A helical protein surface poses a mixed chemical problem. Aromatic rings lie among charged and polar side chains, and a binder must cover the nonpolar parts while compensating any polar group it takes away from water. The target here is a helix-turn-helix domain protein, and the binder is an antibody Fv.

Target sequence: MRSDAFIHDLIDWIDNNIEGRLDLDTVSERAGYSKWHLQRMFKEHTGYPLGEYIRSQKLKKSADRLTTSNEPILNVAISLGFDSQQSFNRSFKRQFGKAPGAWRRSVVQQHSKSLQS

Starting design: VH: EVQLVESGGGLVQPGGSLRLSCAASGFPFIVFSMNWVRQAPGKGLEWVGEIKADYYLYTTHYAESVKGRFTISRDDSKNSLYLQMNSLKTEDTAVYYCARTDVHTDDYGLMSNSIGPWGQGTTVTVSS VL: DIVMTQTPLSLSVTPGQPASISCKSSQSLVNSNGKGLLNWVLQKPGQSPQRLIYEASKRDSGVPDRFSGSGSGTDFTLKISRVEAEDVGVYYCMQTLDLVTFGQGTKLEIK

Modelled complex:
Amino acid sequence: MRSDAFIHDLIDWIDNNIEGRLDLDTVSERAGYSKWHLQRMFKEHTGYPLGEYIRSQKLKKSADRLTTSNEPILNVAISLGFDSQQSFNRSFKRQFGKAPGAWRRSVVQQHSKSLQS
Amino acid sequence: EVQLVESGGGLVQPGGSLRLSCAASGFPFIVFSMNWVRQAPGKGLEWVGEIKADYYLYTTHYAESVKGRFTISRDDSKNSLYLQMNSLKTEDTAVYYCARTDVHTDDYGLMSNSIGPWGQGTTVTVSS
Amino acid sequence: DIVMTQTPLSLSVTPGQPASISCKSSQSLVNSNGKGLLNWVLQKPGQSPQRLIYEASKRDSGVPDRFSGSGSGTDFTLKISRVEAEDVGVYYCMQTLDLVTFGQGTKLEIK
């Protein structure tokens, strides 16, 4: 498999398997490469550290869950493998510009505004 | 090889609409933010706007000169970037380029960004 | 908006001689990681733009080592140690810290 096709397949697999406690060890075992080689290949092809990409995808998934359910924020964070709500809140705000609670509220307000227009 | 190919340019009258496309290949399109940049005849480069990658939930930003008239979108399943141009004006006459936002990570994990690679461009002429 | 100002706007150089282009930004281009988000782009006649320098001083792949970028904060310089005929075109500085803005461009010609 060519490295570009391999990296495309890896990204797709990560995106489809992001729930739970997906981590670098699990991804490396699935890919059949050492963690070092996999991280190097991923960075060379995308410019991103693999661990940062995995974290970013978990945060993306959490943003979707926050708007499609009334789940407690802590439950969302734990289910995606974050150690604490504080850590989750900080990482979430860094990626999306808003804390998780504000994110959830802003989607509700945006939906109400669309209906009024 | 990374390739970006713009299409959809042409001649259009003021007030008209046009939709540009950029076909991407040779890289995992879904992880990259993308840009439109234009160049009026005999003038310099002007950034038009960006659309962020999937994990930033496709947020968009626009130059003031096009805000409200232009809309950037993408279809990751087709590796394609789009520019919908409405209410066109003669000052929108330009060559339009798509360009990738690259991320650079040093040995300590510290990140930066830049713009490139660039496509070949497609020409839009807005004239009576 | 971050304003980018280039000098000179036009430059005529004898082959083999050095060239220097200055770019000044209206505010610091240093990001939270300490990286200067200043790029240099070359547009050769009839061609699309191509990246030369990113992070103020790092050459893109395939860019000859006669091109060098320097500077930090708000003041940046592109130097060509020995201008060749293939270097003809328009050079733009460009910031990517807060959205994207370009300098006016510097047209380089061979005398």

Every structure and binding outcome described here is computed, and none has been tested by experiment. Binder residues are marked VH or VL and are numbered sequentially along each chain, not by an antibody numbering scheme. Each variant is made from the running best, which at first is the starting design.

## Variant 1: VH Y55Q

The VH Y55Q variant, mutated in CDR-H2, is predicted to be a far stronger binder than the starting design. The start cannot be placed on the target with confidence, so the tyrosine's contacts are unknown. The glutamine hydrogen bonds to target Y48 in a loop, rests against target S56 in a helix, and makes a backbone hydrogen bond with target Q95. A plausible inference is that this space suits a slender, flexible side chain better than a bulky ring. The mutation is carried forward.

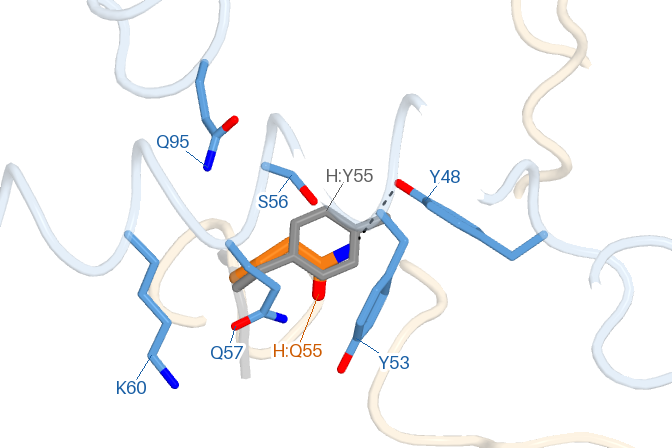
VH Y55Q near target Y48, S56 and Q95, with the old side chain in gray, the new one in orange and target residues in blue. The close-ups each come from a single predicted structure, whose polar contacts are dashed; the text counts only contacts that most of the models share.

## Variant 2: VH V31M and Q55D

VH V31M with VH Q55D leaves the Fv a far weaker predicted binder. In the running best, VH V31 of CDR-H1 lies against target Y48 and Y53, while VH Q55 reaches the same Y48. The variant has no reliable bound structure. Methionine may crowd the two rings, or the shorter, charged aspartate may fail to replace glutamine, but the effects cannot be separated. Neither mutation is kept.

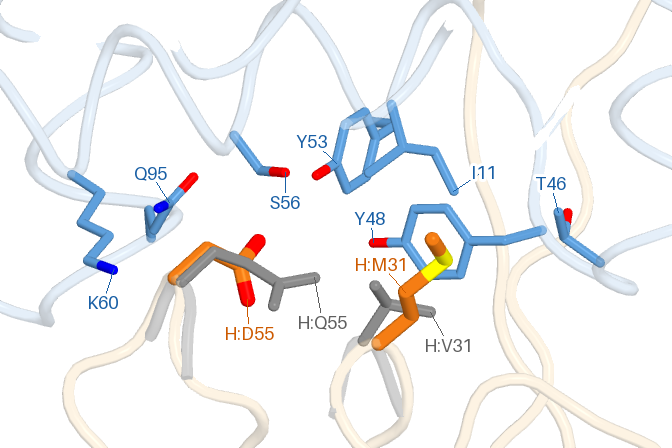
VH V31M and Q55D laid onto the earlier pose, near target T46, Y48, Y53 and S56.

## Variant 3: VH D107F

Where VH D107F is made in CDR-H3, predicted affinity is preserved. Aspartate and phenylalanine alike only graze target W36. The position seems too peripheral for the new ring to bury much surface against the tryptophan, and the running best keeps its aspartate.

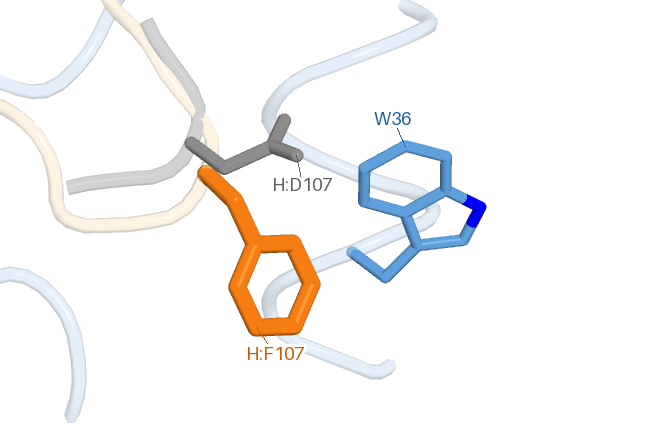
VH D107F beside target W36.

## Variant 4: VH H104G

The VH H104G variant is predicted to bind about as well as the running best. This CDR-H3 position makes only glancing contact with target P49, with or without a side chain. Elsewhere, VH Y56 gains a hydrogen bond to target E52 and VH D102 gains a salt bridge with target K43. These bring no net benefit, perhaps because glycine also makes the loop more costly to order. The mutation is not retained.

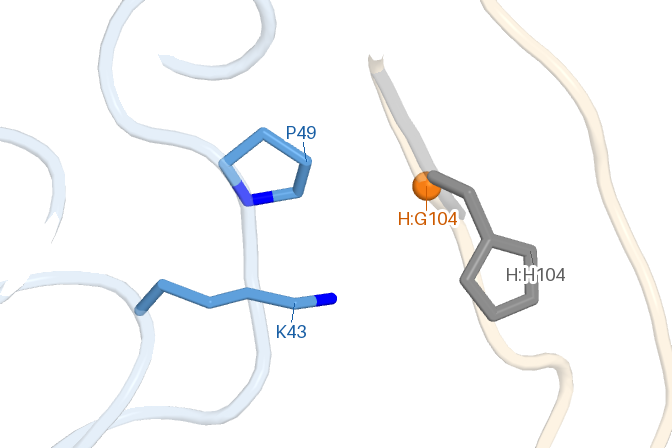
VH H104G with target K43 and P49.

## Variant 5: VH L57F and D107W

With VH L57F and VH D107W together, predicted binding worsens. VH L57 of CDR-H2 sits against target K60, F96 and W103, where two rings and the hydrocarbon stem of a lysine offer a nonpolar surface. Phenylalanine keeps these neighbors and extends to target A63 and D64. Meanwhile, VH W107 makes no lasting contact, and VH Y56 loses its hydrogen bond to target Y48. The larger ring at VH 57 may displace its neighbor, although neither mutation is tested alone. Both are set aside.

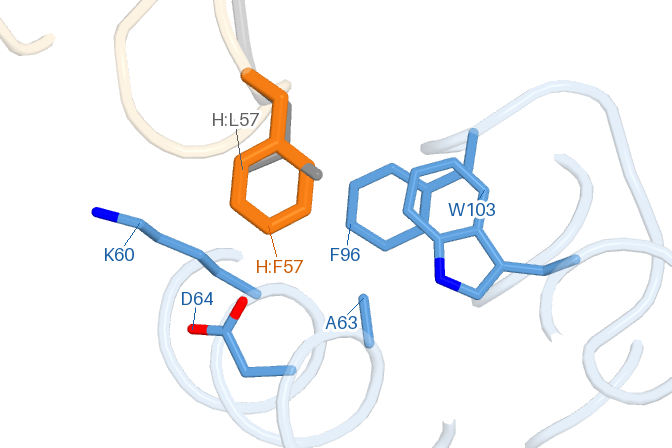
VH L57F among target K60, A63, D64, F96 and W103.

## Variant 6: VH F32H

Built from the running best, the VH F32H variant is the weaker binder in prediction. VH F32 of CDR-H1 covers target T46, G47 and Y48, where a helix gives way to a loop. Histidine still touches the latter two, but trades the packing against target T46 for a hydrogen bond to its backbone. That bond probably does not repay the cost of removing a polar ring from water. Phenylalanine stays.

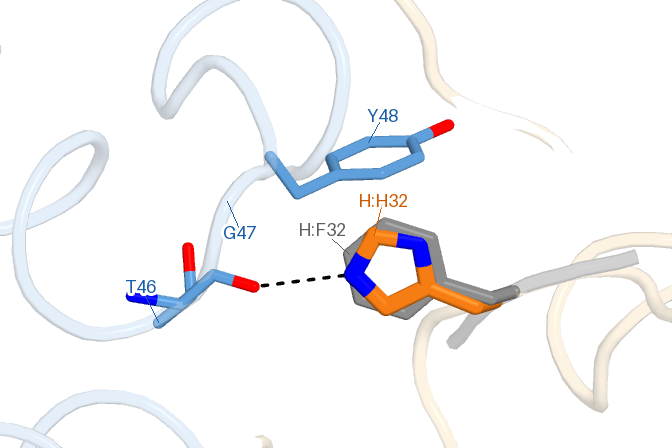
VH F32H with target T46, G47 and Y48.

## Variant 7: VH F32M

VH F32M leaves the Fv an about equally good predicted binder. Methionine covers target T46, G47 and Y48 as phenylalanine does. VH P28 gains contact with target H8 and I11, and VH V31 with target I11, while VH Q55 loses its hydrogen bond to target Y48. Taken with the histidine result, this suggests that nonpolar character matters more than aromaticity at VH 32. The running best is unchanged.

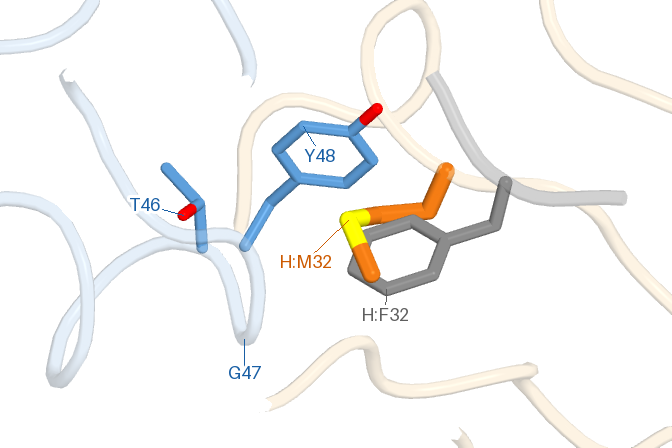
VH F32M with target T46, G47 and Y48.

## Variant 8: VH M111N

Where VH M111N is made in CDR-H3, predicted affinity falls. Methionine lies against target E52, whereas asparagine hydrogen bonds to it. VH Y56 also gains a hydrogen bond to that glutamate and a contact with target S56. The added contacts do not explain the loss. One possibility is that bonds to a well-hydrated carboxylate merely replace bonds to water, and so are worth less than the packing given up. Methionine is retained.

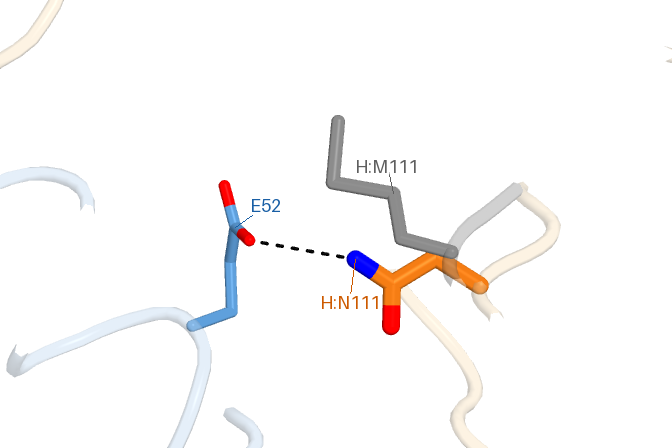
VH M111N beside target E52.

## Variant 9: VH D54W

The VH D54W variant is expected to bind far less avidly than the running best. VH D54 of CDR-H2 forms a salt bridge with target K60, and with tryptophan in its place no dependable binding geometry emerges. The mutation both removes the complementary charge and adds a large ring, and either could account for the loss. It is discarded.

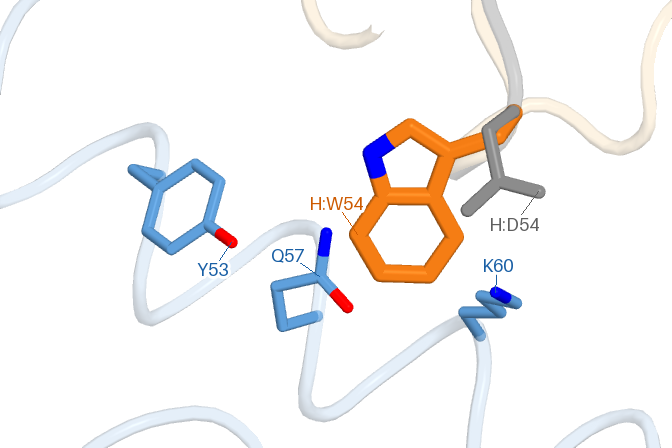
VH D54W laid onto the earlier pose, near target Y53, Q57 and K60.

## Variant 10: VH F32T and L57F

For VH F32T with VH L57F, the predicted verdict is much worse binding. The original residues occupy separate patches, VH F32 on target T46, G47 and Y48, and VH L57 on target K60, F96 and W103. The variant's placement is too uncertain to assign new contacts. Threonine may be too small and polar for the first patch, and phenylalanine too large for the second. Both variants containing VH L57F fare poorly, but each carries a second mutation. Neither change is adopted.

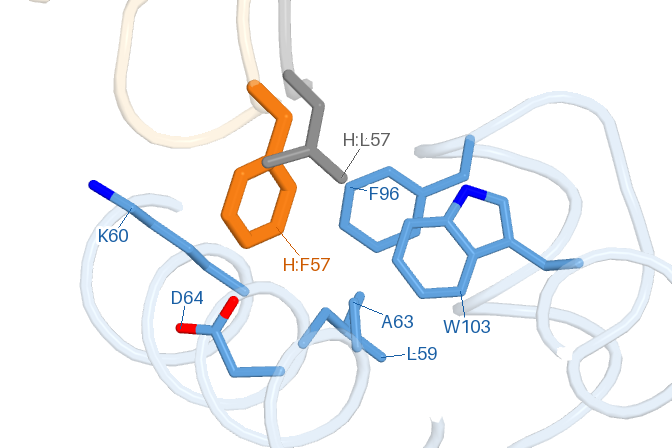
VH L57F with nearby target residues, including K60, F96 and W103.

## Variant 11: VH F32Y and Y56N

The variant combining VH F32Y and VH Y56N is modelled as a far weaker binder. In the running best, VH Y56 of CDR-H2 hydrogen bonds to target Y48 and leans on target Q95, while VH F32 also touches target Y48. No trustworthy complex is obtained for the variant. Asparagine is probably too short to span the tyrosine's two partners, and the added hydroxyl at VH 32 may also be unwelcome. Both mutations are dropped.

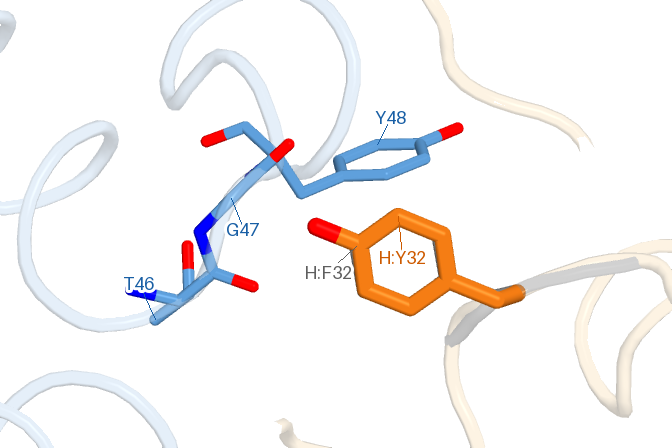
VH F32Y laid onto the earlier pose, beside target T46, G47 and Y48.

## Variant 12: VH D54E

VH D54E leaves the Fv a weaker predicted binder. Glutamate preserves the salt bridge with target K60 and adds packing against it, so the contacts offer no direct explanation. The extra methylene may cost conformational freedom or fit awkwardly. Since tryptophan also does poorly here, the position appears to favor a short side chain, and charge alone is not enough. Aspartate remains.

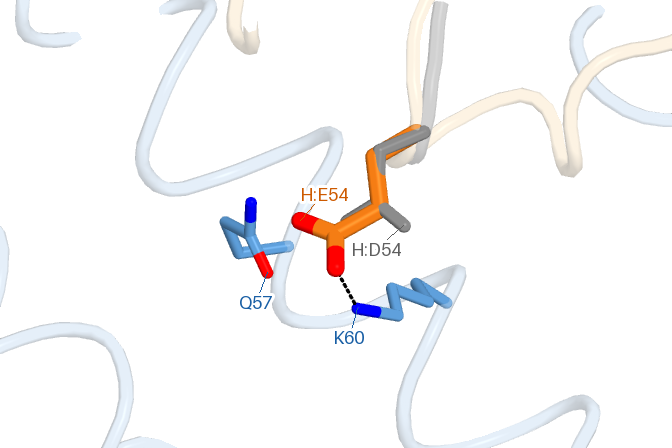
VH D54E with target Q57 and K60.

## Variant 13: VH Q55H and Y56N

Where VH Q55H and VH Y56N are made together, predicted affinity drops steeply. Both original residues hydrogen bond to target Y48 and engage target Q95, and their replacement leaves no well-defined pose. Histidine returns a ring to VH 55, where tyrosine is unfavorable, and VH Y56N appears in a second large loss. Either or both could be responsible, and neither is carried forward.

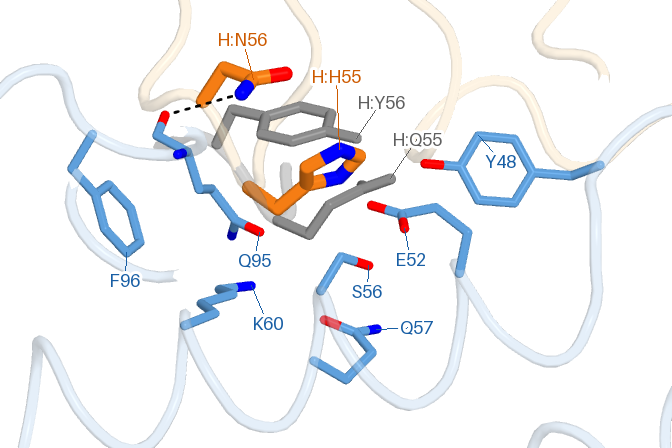
VH Q55H and Y56N near target Y48, E52, S56 and Q95.

## Variant 14: VH T105F

The VH T105F variant is predicted to bind far more avidly than the running best. Threonine at this CDR-H3 position touches only target P49, whereas phenylalanine reaches target Y48, P49 and E52. Aromatic rings pack well against proline and tyrosine, so fuller burial of this loop is a likely source of the gain.

The pose also shifts. VH P28 moves from target T46 to I11 and H45, VH V31 gains target I11, and VH F32 gives up target G47 and Y48. Some of the benefit may come from this rearrangement. VH T105F joins VH Y55Q in the running best.

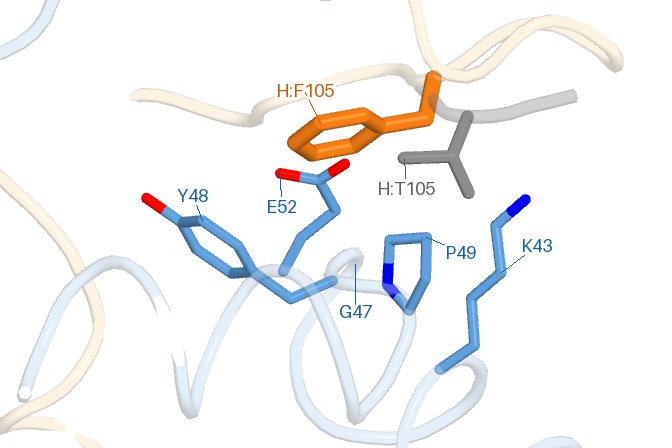
VH T105F with target K43, G47, Y48, P49 and E52.

## Variant 15: VH L110G and VL D60S

With VH L110G in CDR-H3 and VL D60S in CDR-L2, predicted binding holds steady. Neither position makes persistent contact with the target before or after mutation, which probably explains the indifference. The running best stays as it is.

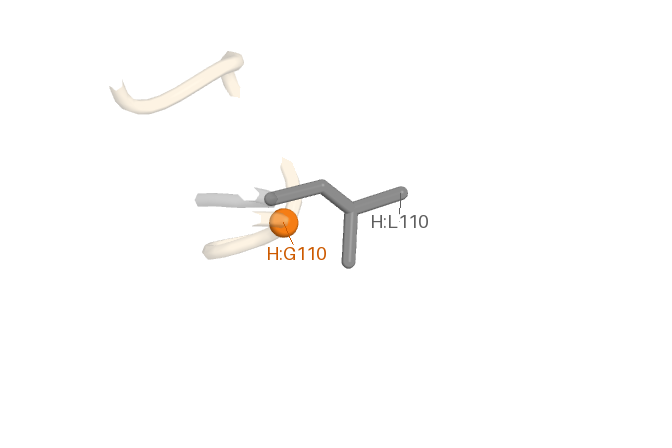
VH L110G, with no target residue close enough to be drawn.

## Variant 16: VH P28Y and VL N33E

The variant carrying VH P28Y and VL N33E is, by prediction, much the weaker binder. VH P28 of CDR-H1 rests on target I11 and H45. Tyrosine keeps the first contact but exchanges the second for target T46, with which it forms a hydrogen bond between backbones. In CDR-L1, VL N33 has no stable partner, while the new glutamate forms a salt bridge with target R94.

The Fv shifts as well. VH V31 loses target I11 and T46, VH F32 trades target T46 for G47 and Y48, and VH F105 gains target G51. Disturbed CDR-H1 packing, or the loss of proline's rigidity, may outweigh the new bonds, though neither mutation can be singled out. Both are rejected.

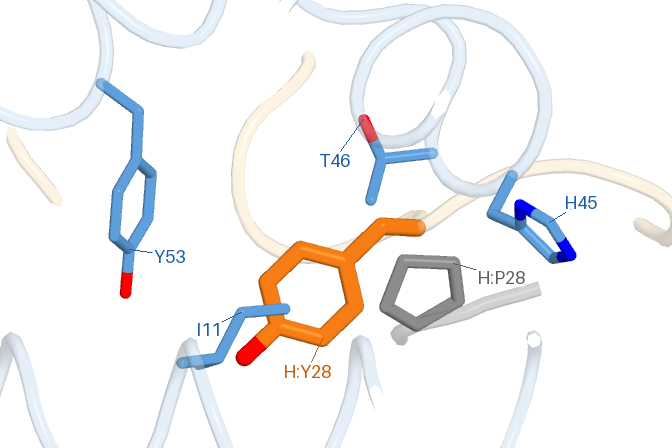
VH P28Y with target I11, H45, T46 and Y53.

## Variant 17: VH I30K and Q55M

VH I30K with VH Q55M leaves the Fv a stronger predicted binder. VH I30 of CDR-H1 only brushes target I11 and D15, whereas lysine forms a salt bridge with that aspartate. At VH 55, methionine gives up the hydrogen bond to target Y48 and lies against target Y48, Y53 and S56, while the backbone hydrogen bond with target Q95 persists. Both the charge pair and the nonpolar packing are plausible contributors, in unknown proportion. Both mutations are kept.

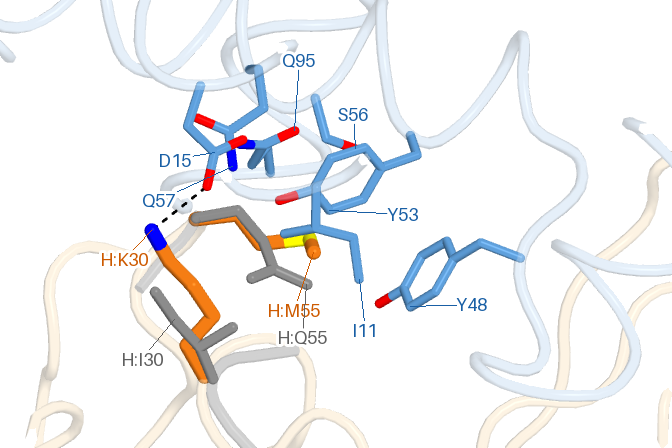
VH I30K and Q55M near target D15, Y48, Y53, S56 and Q95.

## The resulting design

The best design overall is variant 17, which differs from the start by VH I30K, Y55M and T105F. It has a confidently modelled interface and is predicted to bind far better than the start.

Final design: VH: EVQLVESGGGLVQPGGSLRLSCAASGFPFKVFSMNWVRQAPGKGLEWVGEIKADMYLYTTHYAESVKGRFTISRDDSKNSLYLQMNSLKTEDTAVYYCARTDVHFDDYGLMSNSIGPWGQGTTVTVSS VL: DIVMTQTPLSLSVTPGQPASISCKSSQSLVNSNGKGLLNWVLQKPGQSPQRLIYEASKRDSGVPDRFSGSGSGTDFTLKISRVEAEDVGVYYCMQTLDLVTFGQGTKLEIK

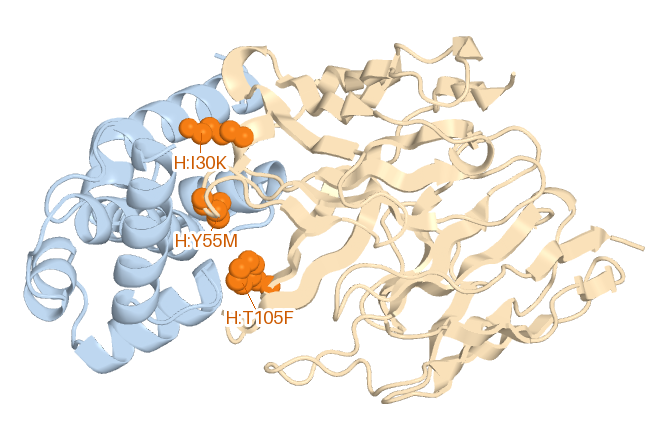
The whole final complex, with the target in pale blue, the binder in pale orange and side chains that differ from the start as orange spheres.

## What this target asks of a binder

The predictions favor a VH interface built around target Y48. VH V31, M55, V103 and F105 surround it with nonpolar side chains, and VH Y56 supplies a hydrogen bond. The largest gains come from an aromatic ring at VH 105 and a flexible, unbranched, uncharged side chain at VH 55. Around this center, the favored design has proline at VH 28 against target I11 and H45, a nonpolar residue at VH 32 against target T46, and leucine at VH 57 against target K60, F96 and W103. Two charge pairs complete it: a short acid at VH 54 for target K60, and lysine at VH 30 for target D15.

The predictions argue against tyrosine at VH 55, larger residues at VH 54, and trading packing for a hydrogen bond at VH 32 or VH 111. Paired mutations also suggest caution about shortening VH Y56, enlarging VH L57 or replacing VH P28. Changes at the fringe, at VH 104, 107 and 110 or VL 60, offer no predicted gain.